# A nanobody against a bacterial Fe-S cluster protein

The chemical problem at this site is to bury a hydrophobic surface while accommodating the charges around it. The target, an Fe-S cluster protein from a Candidatus Magasanikbacteria bacterium, presents a mostly helical face where aromatic and aliphatic side chains lie among carboxylates and lysines. Every structure and binding effect described here is a computed estimate, presumably reasonable but never measured.

Target sequence (possibly one domain of the protein): MDDILYKEYILELHRNPLHKKVVPNAQMEAKEVNTSCGDEISVQIYSNTQGVIEDIGHQGQGCAISQAAVSLLTDFCLGKSVREVVNITDEEMVTMLGIHISYARKNCALLGLKALQHAITNTTI

Starting nanobody: DVQLQESGGGLVQAGGSLRLSCAASGSLLRFLTVGWWRQAPGKEREFVARIIGSSFPDLADSVKGRFTISIDSAENTLALQMNRLKPEDTAVYYCFARRLGEYWGQGTQVTVSS

The predicted pose of the binder on its target:
Amino acid sequence: MDDILYKEYILELHRNPLHKKVVPNAQMEAKEVNTSCGDEISVQIYSNTQGVIEDIGHQGQGCAISQAAVSLLTDFCLGKSVREVVNITDEEMVTMLGIHISYARKNCALLGLKALQHAITNTTI
Amino acid sequence: DVQLQESGGGLVQAGGSLRLSCAASGSLLRFLTVGWWRQAPGKEREFVARIIGSSFPDLADSVKGRFTISIDSAENTLALQMNRLKPEDTAVYYCFARRLGEYWGQGTQVTVSS
Repeated sequence: MDDILYKEYILELHRNPLHKKVVPNAQMEAKEVNTSCGDEISVQIYSNTQGVIEDIGHQGQGCAISQAAVSLLTDFCLGKSVREVVNITDEEMVTMLGIHISYARKNCALLGLKALQHAITNTTI
Repeated sequence: DVQLQESGGGLVQAGGSLRLSCAASGSLLRFLTVGWWRQAPGKEREFVARIIGSSFPDLADSVKGRFTISIDSAENTLALQMNRLKPEDTAVYYCFARRLGEYWGQGTQVTVSS
């Protein structure tokens, strides 16, 4: 670990992630791979007819940062509208982690966000 | 175990302001989420506001623009500033913290008179 300033919950989310599951009847899904570090994350979303996310989950593997980020992201998105979450910025995702993220690790932190965004944009909203 | 204790509730006139505090026995900065939920009589407990990763505030639509949530790390307290209060804000307000488990305070009553 090249940065010893991880908050305890980052490491705990890596060991005990939130929303790491298959989503039954998901309408939106995508998979992203970070070829630099070998991380891969898929995101599945089920929304109701009003566009509100009623279920969301992720699968895959990666470093503590990528897995914690997608756990936090999916937990944040539950109950929000698809329109709202597609507009989450890279900066907002990094802010949710609550730790400093080096430039070299930024792609790991954003992998789940890219999967979520592509899951939404690959499907007509 | 983490102990959470709310304070600052009371009776206030519509349009008024109130500031709730939550003191914690352990550092609030160690939690994934800290926040506030509320429960009116006969209703389910509902989300009010939270801070994710000690730095990202998220507020329910019904309170956006009126409520502000913050952590005072020096005092190790979570605050909810409630402005332009309405009678529908009347509820018991619970401090909430999450890491792997969930921790709840005992609640503080807020009553907004018309």

Numbering is sequential along each chain and follows no antibody scheme. All changes are to the binder, and each trial modifies the incumbent, the best design so far.

## CDR1 and its neighbouring loops

The first trial, L32→M + S55→A, is predicted to improve binding greatly. In CDR1, M32 keeps the leucine's contacts with target Y9 and L72 and adds L13. In CDR2, A55 gives up a hydrogen bond to the backbone of target T95. Flexible methionine may fit this hydrophobic patch better, although neither change is tested alone. Both are carried forward.

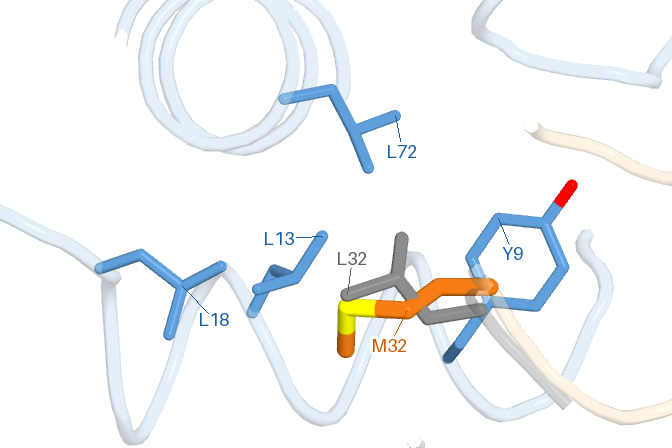
L32→M beside target Y9, L13, L18 and L72, with the old side chain gray, the new one orange and target residues blue. These views use one predicted model apiece and draw its polar contacts as dashes; the discussion ignores those that don't recur across predictions.

With R30→K + S54→Y + F56→K, predicted binding is much weaker, and no reliable complex emerges. In the incumbent, R30 forms a salt bridge with target E8, S54 hydrogen-bonds to target K7, and F56 rests against target F76, E92, T95 and M96. Replacing that ring with a charged chain is a plausible cause, though not an isolated one.

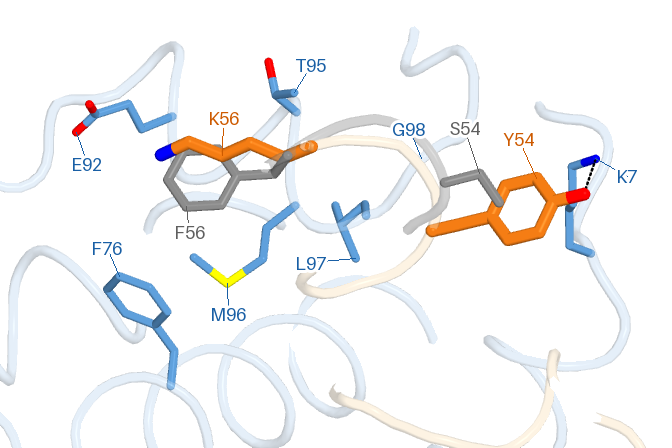
F56→K and S54→Y near target K7, F76, E92, T95 and M96.

R30→S + M32→I ranks far worse. S30 cannot reproduce the salt bridge to target E8, and I32 holds target L13 but loses Y9 and L72, perhaps because it branches close to the backbone. Binder R99 also loses its salt bridges to target E8 and E12.

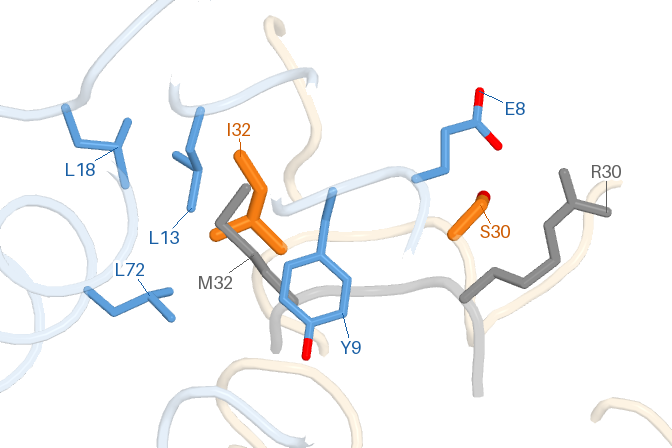
M32→I and R30→S near target E8, Y9, L13 and L72.

Computed binding drops sharply with L29→S + M32→L + G101→D. Yet L32 meets target Y9, L13 and L72 just as methionine does, position 29 only grazes the target, and CDR3 position 101 makes no lasting contact. Binder S54 loses its hydrogen bond to target K7, but the contacts hardly explain so large a decline.

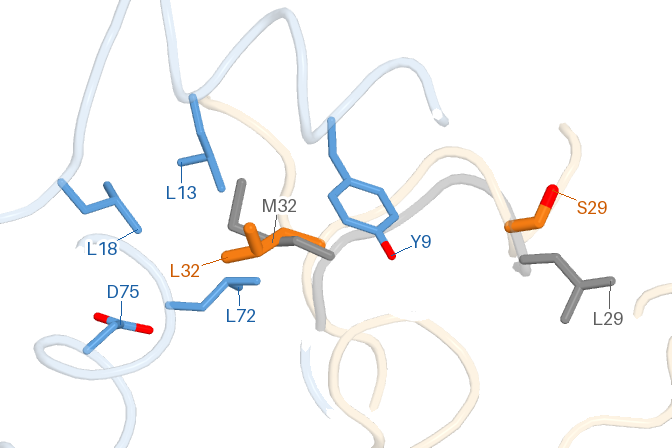
M32→L and L29→S near target Y9, L13, L18 and L72.

F31→Y + L100→I is expected to be a much weaker binder and finds no dependable pose. The incumbent's F31 only brushes target Y9, while L100 in CDR3 lies against target E12. These modest contacts leave the effect of two conservative changes unexplained.

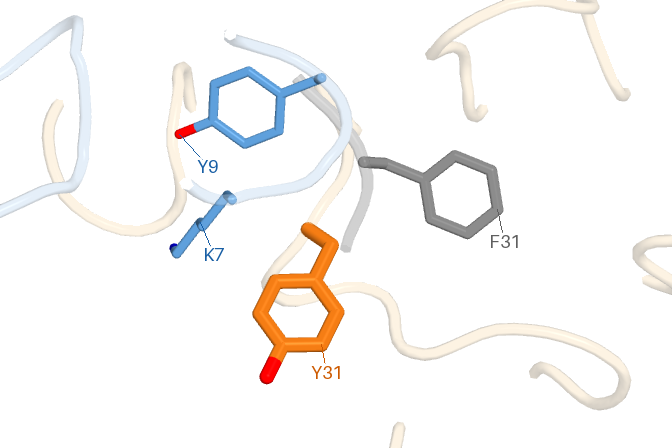
F31→Y, overlaid on the incumbent's pose, near target K7 and Y9.

R30→N + S54→Q + A55→V is predicted to impair binding severely. Neutral N30 loses target E8, Q54 no longer bonds to target K7, and V55 merely skims the surface. The binder shifts, gaining a hydrogen bond from its T33 to target D75 but losing the salt bridge from its R99 to target E8. Weaker charge pairing at this acidic edge may contribute.

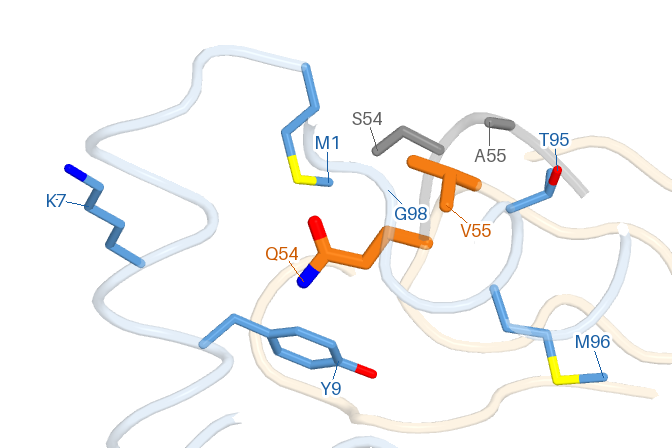
A55→V and S54→Q near target K7, Y9, T95, M96 and G98.

For L29→T + F31→L + L100→K, computed binding goes down steeply. Positions 29 and 31 lose their light touch on the target, and K100 lies against target N16 instead of E12. The pose moves, and new hydrogen bonds to target D75 apparently fail to offset losses in CDR2, including the contact of I52 with target M96 and of F56 with target E92.

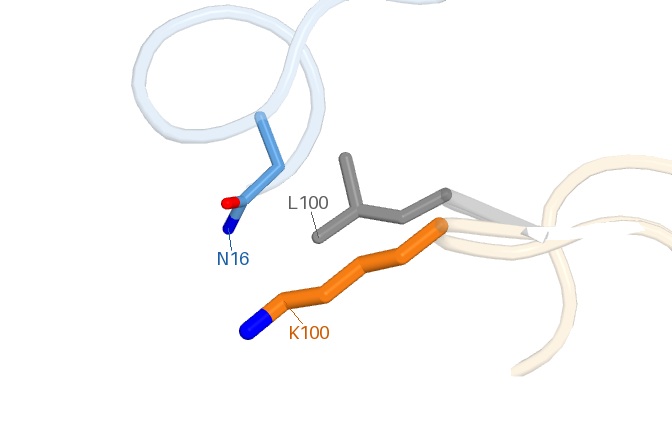
L100→K beside target N16, with the old binder overlaid on the new pose.

## CDR2 and CDR3 around target Y9 and M96

G53→S + R99→L + L100→K is predicted to improve binding. Where glycine makes only glancing contact, S53 sits against target Y9 and hydrogen-bonds to the backbone of target M96 and G98, although binder S54 releases target K7. L99 trades salt bridges for packing against target E8, Y9 and E12. K100 stays on target E12, despite the like charge of target R15 nearby.

Exposed salt bridges compete with water, so closer packing around the tyrosine could outweigh them, but the credit cannot be divided. All three changes enter the incumbent.

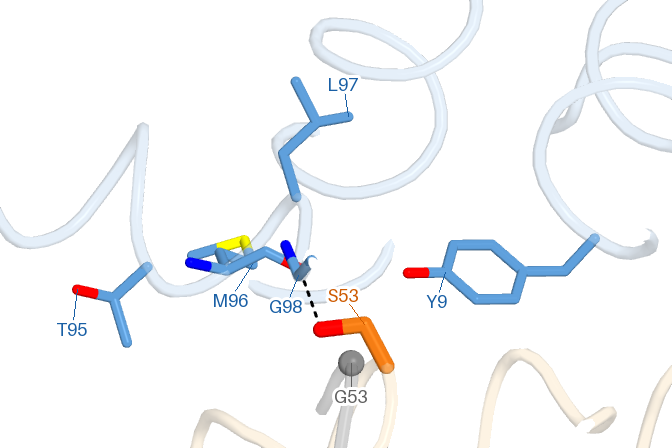
G53→S beside target Y9, T95, M96, L97 and G98.

I52→V alone ranks worse. Valine still touches target F76 and M96, but with one carbon fewer it probably fills the space less well. Binder S53 rearranges its hydrogen bonds, while binder L99 loses target E8 and framework K64 loses its salt bridge to target E84.

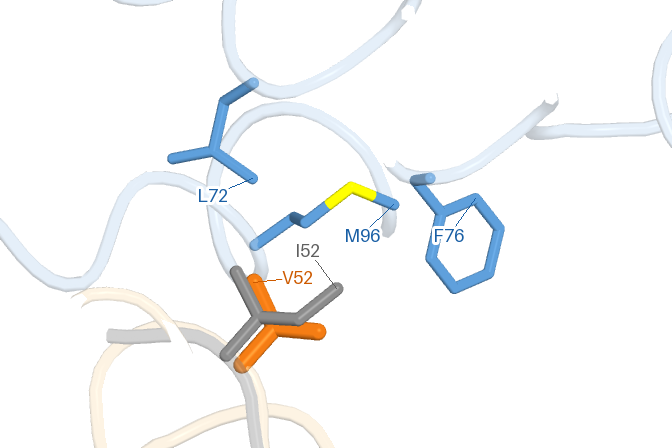
I52→V beside target L72, F76 and M96.

## The surroundings of target F76

Predicted binding is far weaker with F56→L + D58→G, and the binder cannot be placed with confidence. The changes remove the ring that covers target F76 and M96, together with an aspartate that touches target F76 and pairs with K80. Either loss could matter.

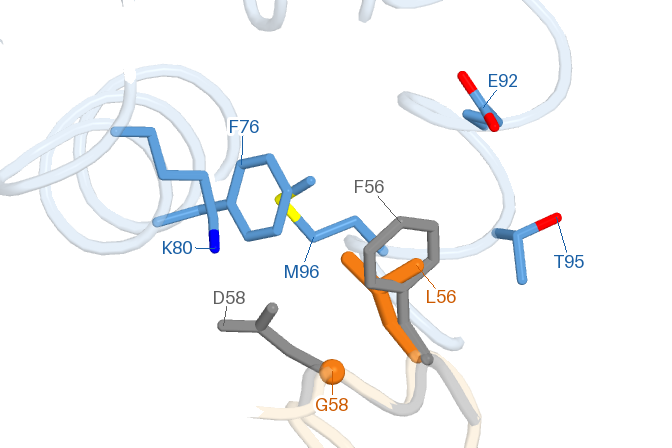
F56→L and D58→G, overlaid on the incumbent's pose, near target F76, K80 and M96.

R50→F + D58→I also ranks far worse, without a credible pose. In the incumbent, R50 of CDR2 lies near the like charge of target K80 but forms a salt bridge with target D75. Hydrophobic replacements can form neither that pair nor the one between binder D58 and target K80, which suggests that this rim prefers charged partners.

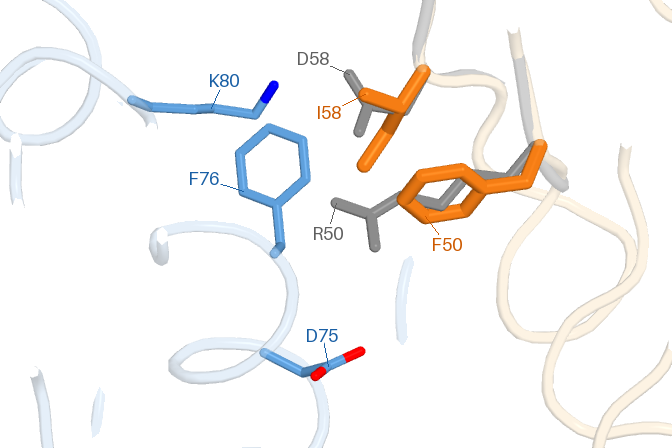
D58→I and R50→F, overlaid on the incumbent's pose, near target D75, F76 and K80.

## Target E8, Y9 and L13 and the acidic rim

R30→K + M32→G + R50→Y is expected to bind much more weakly, and its placement is uncertain. Glycine removes the side chain covering target Y9 and L13, and tyrosine offers no charge to target D75. Lysine could in principle still pair with target E8, but its own effect is unknown.

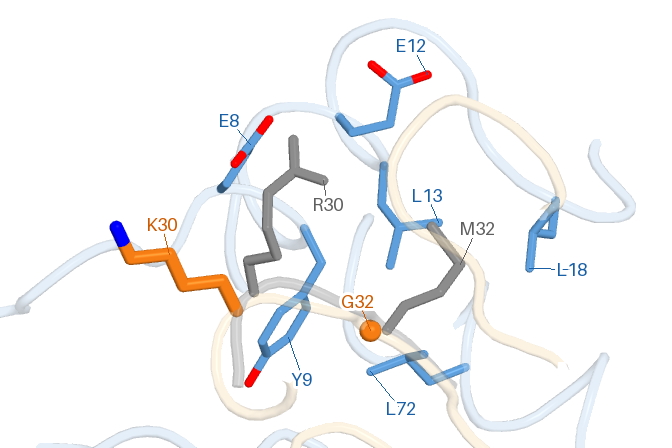
M32→G and R30→K, overlaid on the incumbent's pose, near target E8, Y9, L13 and L72.

With M32→L + L99→G, computed binding falls a long way. L32 keeps target Y9 and L13 and adds L72, whereas G99 gives up all packing against target E8, Y9 and E12. Binder S53 also loses its bond to target G98. The contacts point to position 99, although leucine at 32 again accompanies a decline.

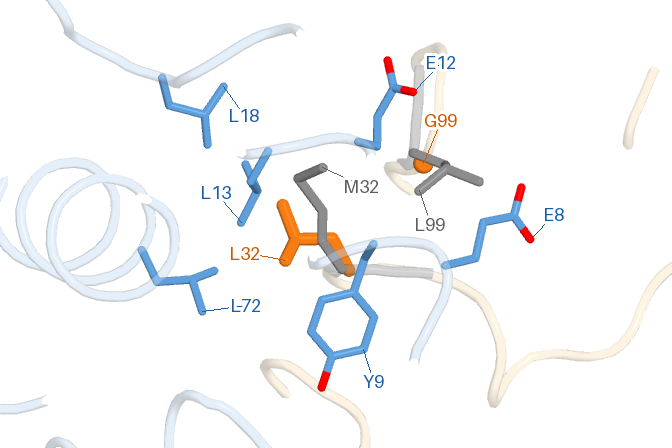
M32→L and L99→G near target E8, Y9, E12, L13 and L72.

R30→L + F31→W + R50→P is predicted to impair binding heavily, leaving no trustworthy complex. The arginines that pair with target E8 and D75 both disappear, and a bulkier ring replaces the one brushing target Y9. Proline may also distort the strand leading into CDR2.

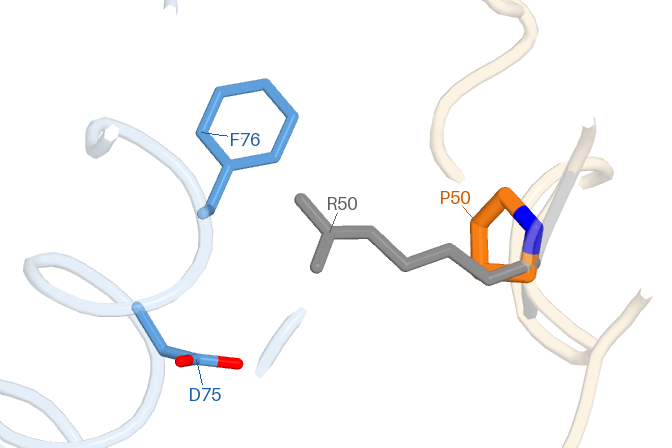
R50→P, overlaid on the incumbent's pose, near target D75 and F76.

## Position 52, facing target F76 and M96

With I52→Y alone, predicted binding is stronger. Tyrosine retains target F76 and M96, extends the packing to target D75, and hydrogen-bonds to both D75 and the backbone of F76. A large ring with a polar tip seems to suit this boundary between hydrophobic and charged surface, even though binder S53 loses its bond to target G98. The change is carried forward.

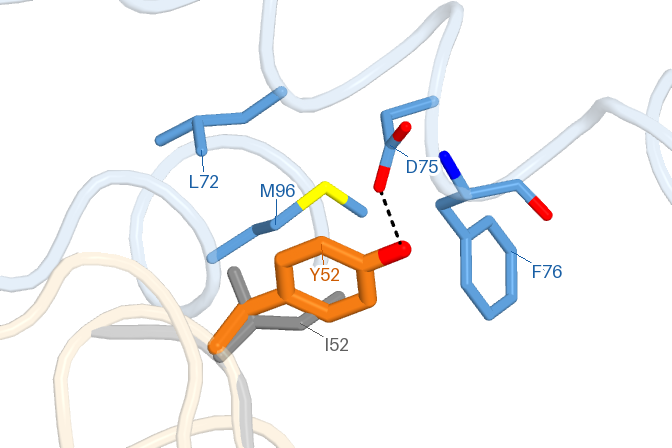
I52→Y beside target L72, D75, F76 and M96.

F31→Y + Y52→V + D58→R ranks far worse and yields no convincing pose. Valine lacks the tyrosine's reach and hydroxyl, and arginine puts a positive charge where aspartate pairs with target K80. Both are likely liabilities, while the contribution of Y31, at the position next to target Y9, is unresolved.

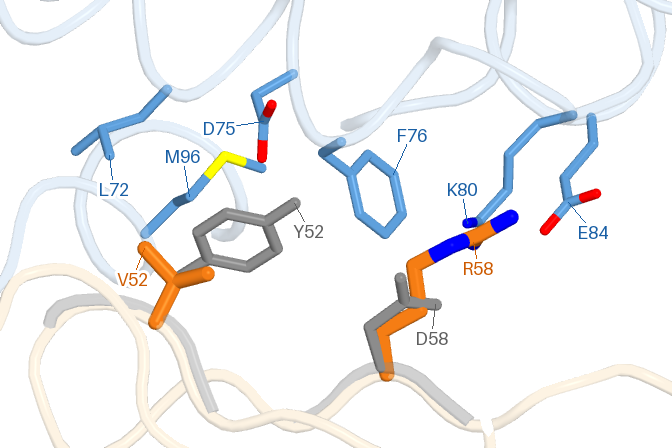
Y52→V and D58→R, overlaid on the incumbent's pose, near target D75, F76, K80 and M96.

Y52→K by itself makes predicted binding much weaker, with no well-defined complex. Lysine might be expected to pair with target D75, but it probably cannot replace the ring against target F76 and M96, where burying a charge would be costly.

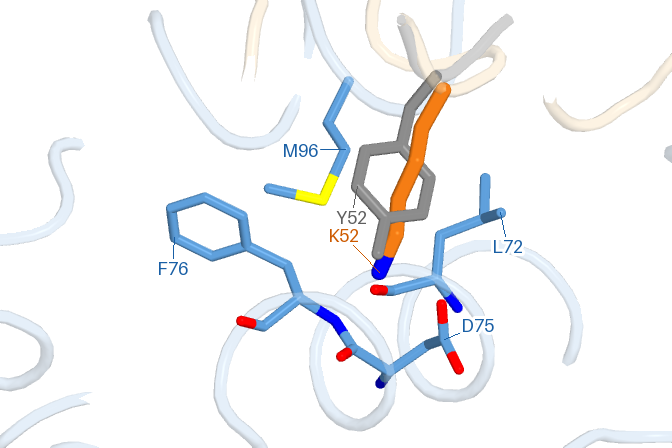
Y52→K, overlaid on the incumbent's pose, near target L72, D75, F76 and M96.

F31→W + Y52→F + F56→L is expected to be a far weaker binder, again without a reliable pose. F52 keeps the ring but lacks the hydroxyl for hydrogen bonding, L56 offers less surface to target F76 and M96, and W31 adds bulk near target Y9. The combination does not isolate the hydroxyl's value.

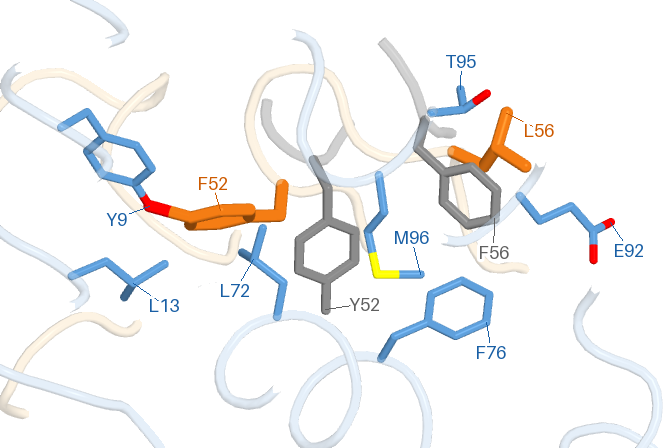
Y52→F and F56→L near target F76, E92, T95 and M96.

## What the site asks of a binder

The best design carries L32→M + I52→Y + G53→S + S55→A + R99→L + L100→K. It ranks far better than the starting nanobody, and its interface is predicted with confidence.

Final sequence: DVQLQESGGGLVQAGGSLRLSCAASGSLLRFMTVGWWRQAPGKEREFVARIYSSAFPDLADSVKGRFTISIDSAENTLALQMNRLKPEDTAVYYCFARLKGEYWGQGTQVTVSS

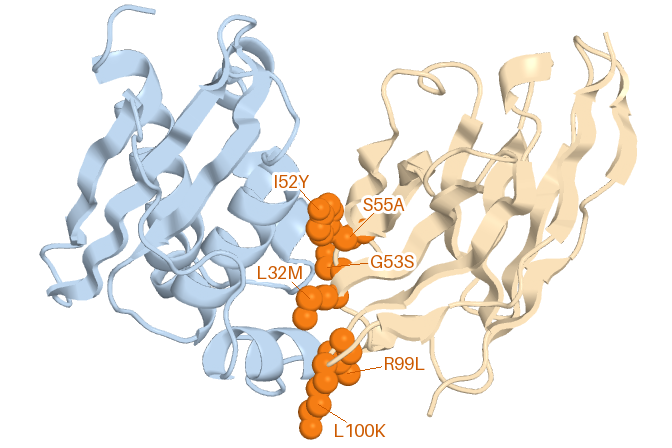
The final complex, with the target pale blue, the binder pale orange and side chains that differ from the start as orange spheres.

The predictions favor close packing on two patches. Around target Y9, the preferred binder residues are a flexible methionine at 32, which also reaches target L13, a leucine at 99, and a small serine at 53 that bonds to the backbone of target M96. Against target F76 and M96, they are phenylalanine at 56 and tyrosine at 52, whose hydroxyl can engage target D75. Position 52 has the firmest evidence, being the only one changed alone.

At the rim, the favored design keeps complementary charges: binder R30 with target E8, binder R98 with target D75, binder D58 with target K80, and binder K64 with target E84. It also retains R50 and tolerates K100 against target E12. The predictions argue against a smaller or positively charged residue at 52. Less directly, they discourage stripping side chains from 32 or 99, removing the ring at 56, and replacing F31 or the charged residues at 30, 50 and 58.